The target is a gamma-butyrobetaine hydroxylase-like N-terminal domain-containing protein from Bdellovibrionota, and the sequence used here may be a single domain of it. The binding site consists mostly of beta strands and adjoining loops, with nonpolar side chains lying among charged ones. The binder is a nanobody of 117 residues.

Target sequence: MNVTPTQIGPYSSTEMLVSWNTGEKYAVPYIELRYYCPCASCVDEHTGERTIQRTSISPDIRPTDVQLVGRYAVQIYWSDQHSTGMYHYDRLHELCRKQGRALAQ

Starting nanobody: QVQLVESGGGLVQSGDSLRLSCTASGRKLFSIELGWYRQAPGKRRELVADITVADVINYADSVKGRFTISRDNTKDTVYLQMNSLKPEDTAVYYCNAYDGFRGKDYWGKGTQVTVSS

Predicted complex (target, then binder):
């Protein structure tokens, strides 16, 4: 199944709205998206363990821009100037399901 | 960055309908809140209708029940269906796009709607 986002935007001051071609809509906390950034600065490539700590992330963390990369990923630019992680669509969808909350309709 | 082009305006009689379209280019509209505003001669620009990224729709009281906003993200287009038009609806109608992540507004050049009695 090729899940693709169809809408991304601010849902609240702390949450991102992500809508999918499946009809699903999620609100995902910015801090969860930032914490689960997949880049080499946030995840040890050999062990798969998170190297970033939640306490190192500003409680005011927010996206400053969001762009599509090809037809396979979303690049999120963060207010702490972190931008090295690309969220492949399957990974973003998993984050939505596990860390976000489903929205009606 | 984002360019907005309105179309569908014109001269109509009271009671008629028009459908306005606004097509975006540059950035994809999927991350942008969209709206229609209007400005009559000698008046301030006012909100007519908007639709958020979560598909929450708001209408000005003066158009509620007569106008319908919608969007088609596959065409990067937002629409305003205007039914039961009145002379007081005469204005230049502007498309607005608001990018909530970047905090930027984008405006079209406007399209004239004139409703004769």
């Amino acid at each position: 199944m090729n899940v693709t986002p169809t809408q991304i935007g601010p849902y609240s001051s702390t949450e991102m709205l992500v809508s999918w071609n499946t009809g699903e809509k999620y609100a995902v906390p910015y801090i969860e998206l930032r914490y689960y950034c997949p880049c080499a600065s946030c995840v040890d490539e050999h062990t798969g363990e998170r190297t970033i700590q939640r306490t190192s992330i500003s409680p005011d963390i927010r996206p400053t821009d969001v762009q599509l990369v090809g037809r396979y990923a979303v690049q999120i630019y963060w207010s702490d100037q972190h931008s090295t992680g690309m969220y492949h669509y399957d990974r973003l969808h998993e984050l939505c399901r596990k860390q976000g909350r489903a929205l009606a309709q | 960055q984002v360019q907005l082009v309105e179309s569908g305006g014109g001269l109509v009689q009271s009671g008629d309908s028009l459908r306005l379209s606004c097509t975006a280019s540059g950035r994809k509209l999927f991350s942008i809140e969209l709206g229609w505003y209007r400005q009559a001669p000698g008046k301030r620009r006012e909100l007519v209708a908007d639709i958020t990224v979560a598909d929450v729709i708001n209408y000005a009281d003066s158009v509620k029940g007569r106008f319908t906003i919608s969007r088609d993200n596959t065409k990067d287009t937002v629409y305003l269906q205007m039914n039961s038009l009145k002379p007081e609806d005469t204005a230049v109608y502007y498309c607005n796009a608001y990018d909530g992540f970047r905090g930027k507004d984008y405006w079209g050049k406007g399209t004239q709607v004139t409703v004769s009695s």

Residues are numbered sequentially along each chain, without an antibody numbering scheme. At the start, all three of the nanobody's complementarity-determining regions (CDRs) meet the target. In CDR1, R27 forms a salt bridge with target D65, while F30 rests against target Q7, I8 and L68 and shares a backbone hydrogen bond with I8. In CDR2, V53 and A54 contact target G9 and Y11, respectively, and D55 pairs with target K25. Framework residue N73 hydrogen-bonds to target Q7. In CDR3, F101 lies against target I8, G9, P10, M16, P63 and V66 and makes a backbone hydrogen bond with R62, while the binder's D99 and R102 sit beside target D65.

Each candidate is made from the best design so far, called the working design, and compared with it. All the structures and effects described are computational predictions, judged at the interface, and none has been measured.

## Candidate 1: F30L/S31T

The CDR1 edits F30L/S31T are predicted to stabilize the complex. Leucine preserves the phenylalanine's contacts with target Q7, I8 and L68, including the backbone hydrogen bond, so an aromatic ring seems unnecessary here. Threonine adds a methyl group and grazes target I8 and V66, where serine grazed Q7 and I8. Elsewhere, binder K28 reaches target L68 and N73 bonds to the backbone of target T6, although F101 loses its hydrogen bond to target R62. Neither edit can be credited alone, and both enter the working design.

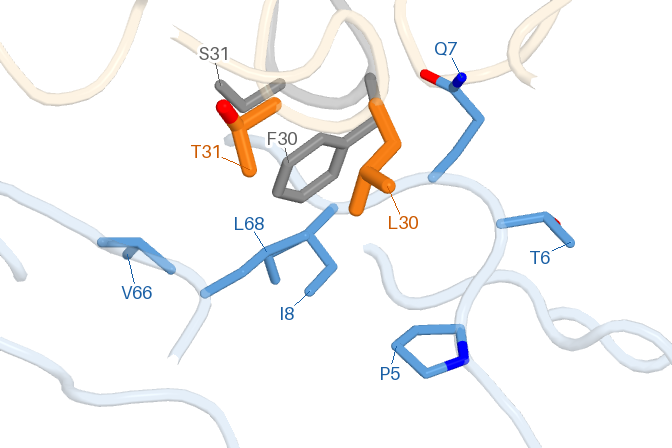
F30L/S31T beside target Q7, I8, V66 and L68, with old side chains in gray, new ones in orange and target residues in blue. Each close-up shows one of several predicted models, with close polar atoms joined by dashes; the description keeps to bonds found in a majority of the models.

## Candidate 2: T31L/F101R

With T31L/F101R, in CDR1 and CDR3, predicted binding is far weaker. The nanobody can no longer be placed reliably, so its new contacts are unknown. F101 had occupied a largely nonpolar patch, where a charged arginine would probably be costly to bury. The larger leucine at position 31 might also crowd target I8 and V66. Both edits are discarded.

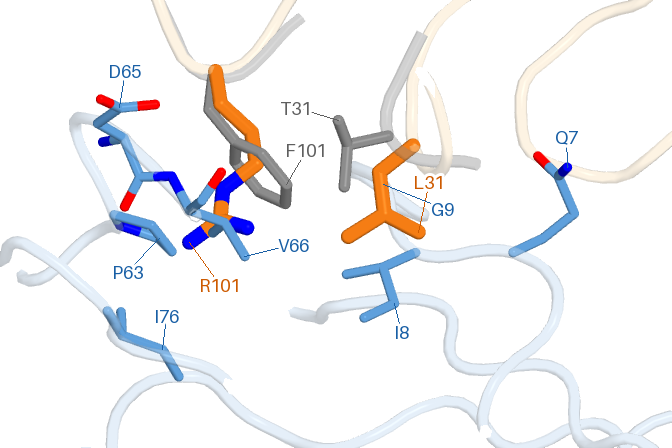
T31L/F101R laid onto the earlier design's pose, near target I8, G9, P63, D65 and V66.

## Candidate 3: T31P/D99G

The pair T31P/D99G sharply decreases predicted affinity, and no dependable binding arrangement emerges. Removing the binder's D99 should relieve repulsion from target D65, but glycine also makes CDR3 more flexible. Proline, replacing a threonine in light contact with target I8 and V66, restricts the CDR1 backbone and removes an amide hydrogen. Either change could disturb a loop's shape, and the working design stays as it is.

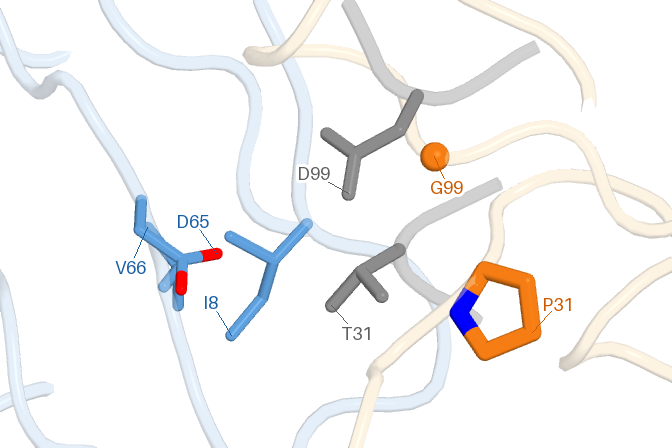
T31P/D99G with target I8, D65 and V66.

## Candidate 4: T31R/I32V

The neighboring CDR1 edits T31R/I32V are predicted to destabilize the complex greatly. The model is too uncertain to assign new contacts. Arginine may be too long or too polar for the space beside target I8 and V66, while valine shortens a residue that only brushed target Q7. Neither is kept. The recurring losses suggest that position 31 is sensitive, although each replacement of T31 has come with another edit.

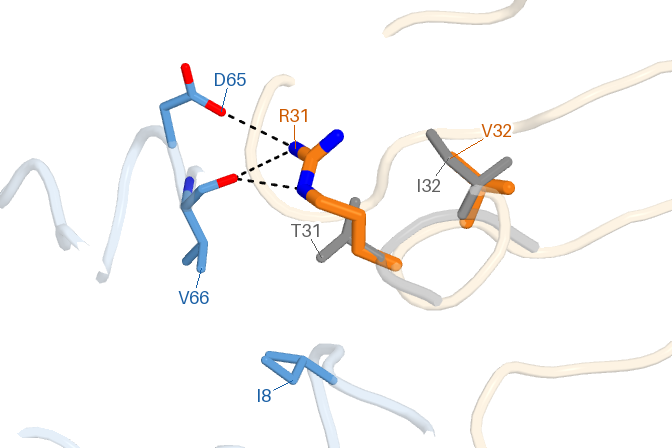
T31R/I32V near target I8, D65 and V66.

## Candidate 5: F101Y/R102H

Predicted binding is much weaker after F101Y/R102H in CDR3, and the nanobody's placement becomes uncertain. Tyrosine adds only a hydroxyl, but that group needs room and a hydrogen-bonding partner, which the patch around target P10, M16 and P63 may not offer. Histidine replaces the arginine lying against target D65 with a shorter, mostly neutral side chain. Either could account for the loss, and both are dropped.

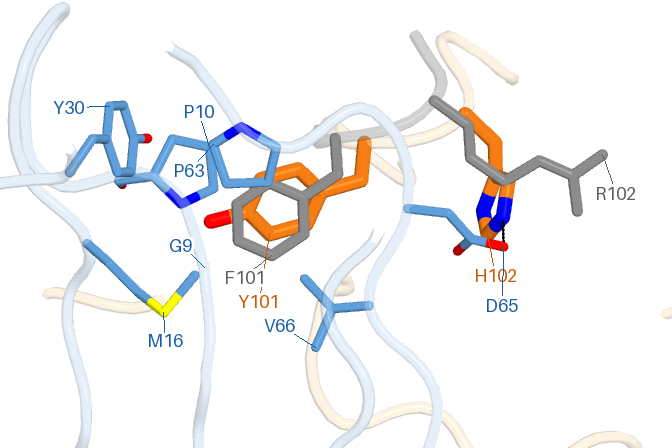
F101Y/R102H with target P10, M16, Y30, P63, D65 and V66.

## Candidate 6: F101A

The single edit F101A causes a large decrease in predicted affinity. Alanine removes the ring that touched target I8, G9, P10, M16, P63 and V66, and no trustworthy model of the complex remains. This time the effect belongs to one position. The ring appears to be an anchor, bridging two stretches of the target chain that a methyl group cannot span. The working design keeps F101.

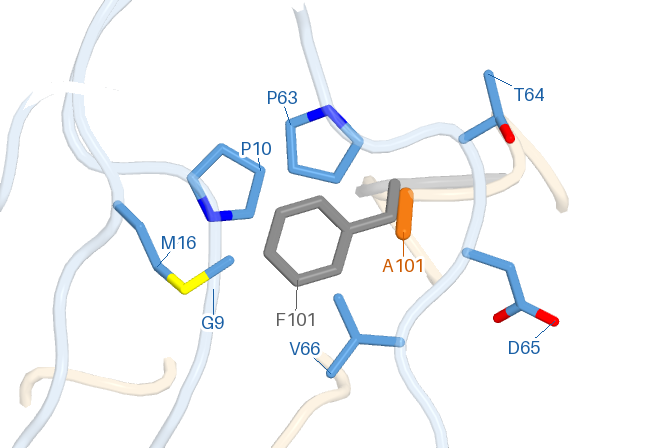
F101A laid onto the earlier design's pose, among target G9, P10, M16, P63 and V66.

## Candidate 7: G103R

With G103R in CDR3, predicted binding is stronger. Glycine had no consistent contact, whereas arginine lies against target R62, and binder F101 regains its backbone hydrogen bond to that residue. Like charges ordinarily repel, but arginines can stack their flat guanidinium groups or align their hydrocarbon segments. Such packing, or a less flexible loop, may outweigh the repulsion. R103 joins the working design.

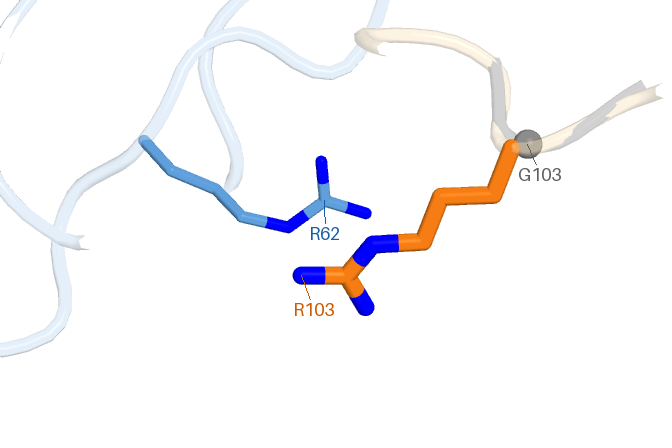
G103R beside target R62.

## Candidate 8: L29F/R103F

The edits L29F/R103F are predicted to destabilize the complex. In CDR3, F103 still contacts target R62 and removes the like-charge pairing, while in CDR1, F29 grazes target Q7 just as leucine did. The losses appear elsewhere, as binder V53 leaves target I8 and framework R71 leaves target Q7. A small shift across the interface may be responsible, though it cannot be traced to one edit. Neither is retained.

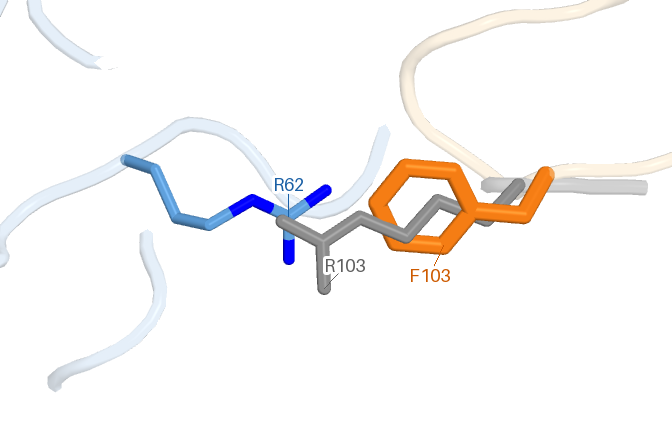
The R103F edit beside target R62.

## Candidate 9: F101L

Predicted affinity decreases steeply with F101L, and the model gives no reliable contacts for the leucine. Although hydrophobic, leucine is smaller than phenylalanine and branched. Together with the alanine result, this suggests that the patch around target P10, M16 and P63 calls for the size and flat shape of a ring. The exchange tolerated at binder position 30 does not transfer to this setting, and F101 stays.

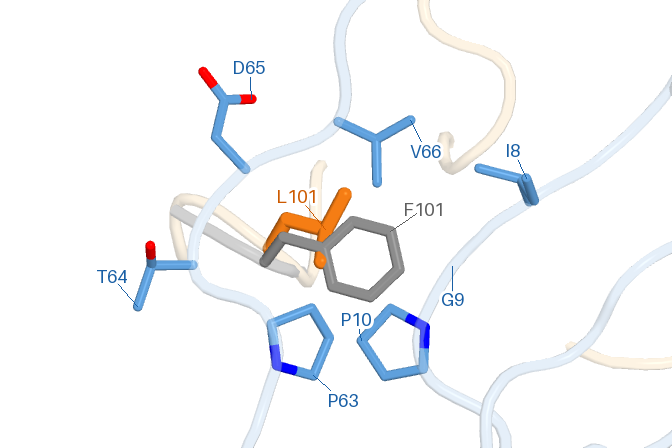
F101L among target I8, G9, P10, P63, D65 and V66.

## Candidate 10: I32L/K104V

The combination I32L/K104V increases predicted affinity. Position 32 in CDR1 still only brushes target Q7, and position 104 in CDR3 has no persistent contact before or after. CDR2, however, rearranges. T52 and A54 gain backbone hydrogen bonds with target Q7, V53 moves from target I8 and G9 to Y11, and D55 gives up its salt bridge with target K25. The benefit is probably indirect, arising from how the loops sit. Both edits are carried forward.

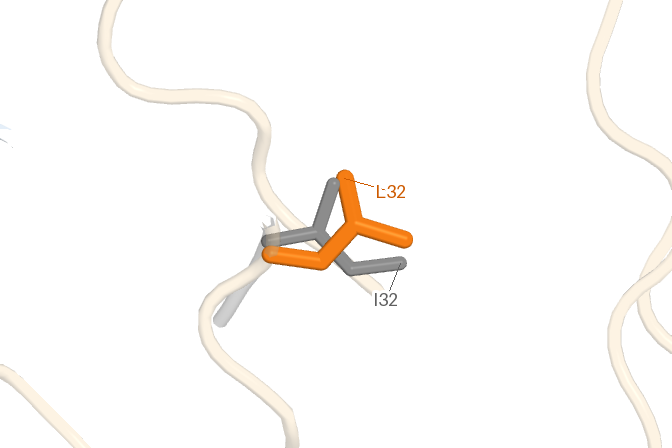
The I32L edit, with no target residue close enough to be drawn.

## Candidate 11: V53F/D55R

In CDR2, V53F/D55R makes predicted binding weaker. Valine lay against target Y11 and L17, whereas the bulkier phenylalanine settles on Q7, G9 and P10. R55 lacks the backbone hydrogen bond that D55 made with target Q7 and brings a positive charge near target K25. Binder T52 and A54 also lose their bonds to Q7, which instead engages L30, L32 and R71. The new arrangement apparently fails to repay what it displaces, and the edits are set aside.

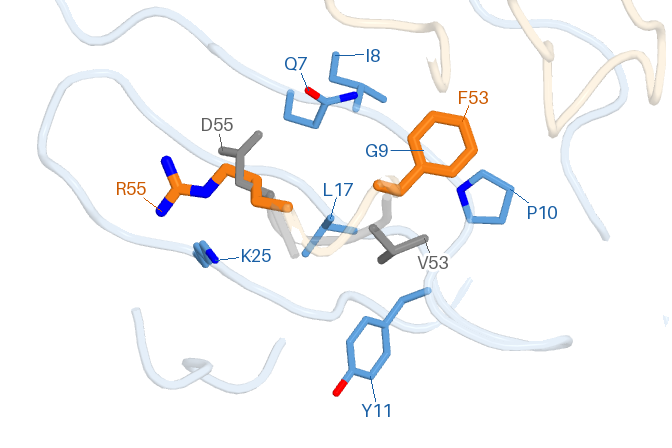
V53F/D55R with target Q7, G9, P10, Y11, L17 and K25.

## Candidate 12: T52Y

The CDR2 edit T52Y leaves predicted affinity about the same. Threonine's backbone hydrogen bond with target Q7 gives way to a glancing contact from tyrosine. That bond therefore seems dispensable, and the larger ring finds little target surface to cover. The working design retains T52.

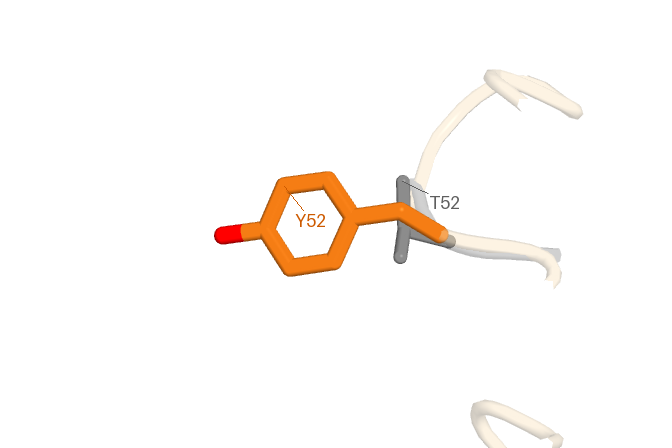
T52Y, with no target residue within drawing distance.

## Candidate 13: L32Y/G100E

With L32Y/G100E, the complex is predicted to be strongly destabilized, and its geometry is unresolved. Both original residues made only slight contact, L32 in CDR1 with target Q7 and G100 in CDR3 with target P10 and R62. Glutamate might in principle pair with R62, but glycine may permit a backbone turn that positions the neighboring F101. Tyrosine could equally crowd CDR1. Neither edit is adopted.

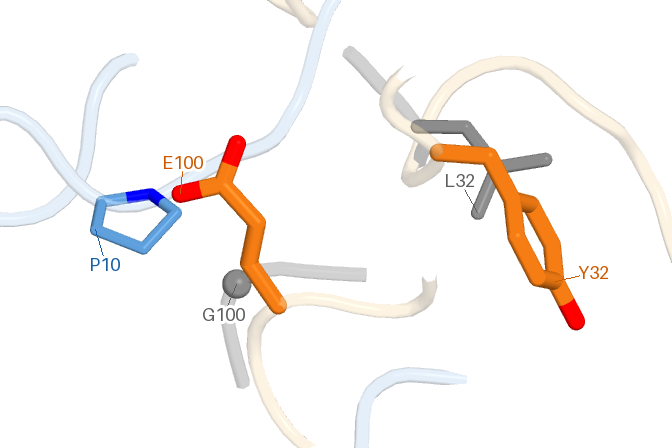
L32Y/G100E with target P10.

## Candidate 14: L32P

Predicted affinity decreases with L32P. Proline loses leucine's faint contact with target Q7, and the CDR2 contacts gained in candidate 10 disappear: T52 and A54 release Q7, and V53 returns from target Y11 to G9. New packing by binder L30 on target V66 and T31 on Q7 does not appear to compensate. This isolated edit supports the inference that position 32 influences the adjacent loop. L32 remains.

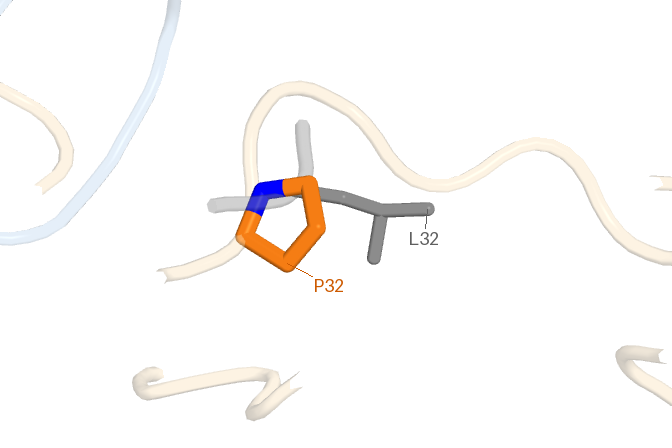
L32P, with no target residue near enough to show.

## Candidate 15: T52N/V56I

Predicted binding is essentially unchanged by T52N/V56I in CDR2. Neither new side chain holds a lasting contact, and the backbone hydrogen bonds from binder positions 52, 54 and 55 to target Q7 are lost. Framework R71 bonds to Q7 instead, while V53 trades target Y11 for G9. These exchanges may roughly cancel, and the working design is unaltered.

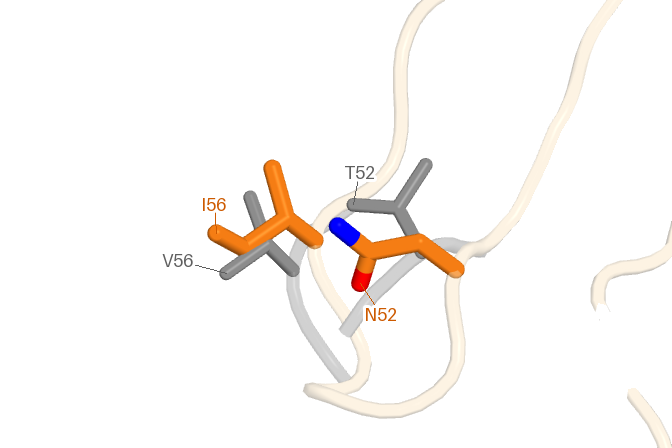
T52N/V56I, with no target residue close enough to appear.

## Candidate 16: K28R/D99N

The edits K28R/D99N are predicted to stabilize the complex. In CDR1, arginine rests on target L68 as lysine did. In CDR3, asparagine replaces a negative charge near target D65 with a similarly sized neutral amide that hydrogen-bonds to it. Turning repulsion into attraction is a plausible explanation, although the two edits are not tested separately. Binder R103 stops packing against target R62, so that contact seems inessential. Both edits pass into the working design.

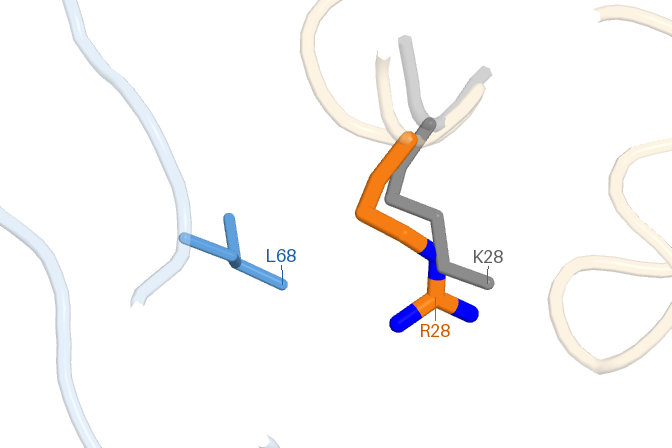
The K28R edit beside target L68.

## Candidate 17: L29I

With L29I in CDR1, predicted affinity increases. Neither isomer keeps a regular contact with the target, and the only other change is that framework R71 no longer lies against target Q7. The contacts do not explain this gain. The edit is kept.

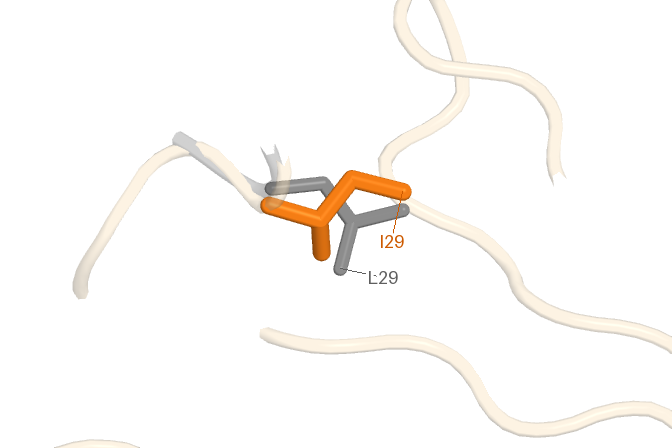
L29I, with no target residue in drawing range.

## The resulting design

Candidate 17 is the best design overall, with far stronger predicted binding than the starting nanobody and a confidently modelled interface. It carries K28R/L29I/F30L/S31T/I32L/D99N/G103R/K104V.

Final sequence: QVQLVESGGGLVQSGDSLRLSCTASGRRILTLELGWYRQAPGKRRELVADITVADVINYADSVKGRFTISRDNTKDTVYLQMNSLKPEDTAVYYCNAYNGFRRVDYWGKGTQVTVSS

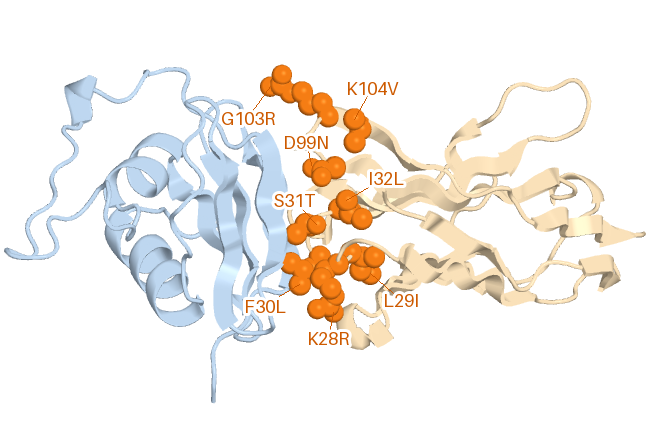
The whole final complex, with the target in pale blue, the binder in pale orange and side chains that differ from the start as orange spheres.

Above all, the predictions favor phenylalanine at binder position 101, covering the patch formed by target I8, G9, P10, M16, P63 and V66. Around it, they favor a neutral hydrogen-bonding residue at position 99 and arginine at 103, with R27 and R102 retained beside the acidic target D65.

In CDR1, the favored design places leucine at position 30 against target Q7, I8 and L68, with its backbone bonded to I8, and a long side chain at 28 against L68. Small T31 and aliphatic I29 and L32 accompany them despite making little or no direct contact. CDR2 contributes a compact V53 against target P10, Y11 and L17, along with backbone hydrogen bonds to Q7 that appear replaceable. Framework R71 and N73 hold the backbone of target T6.

The predictions argue most clearly against shrinking F101, even to leucine, and also against proline at position 32. With less certainty, because the edits come in pairs, they disfavor polar replacements at 101, large residues or proline at 31, added bulk at 32 and 100, and an aromatic residue at 53 combined with a positive charge at 55.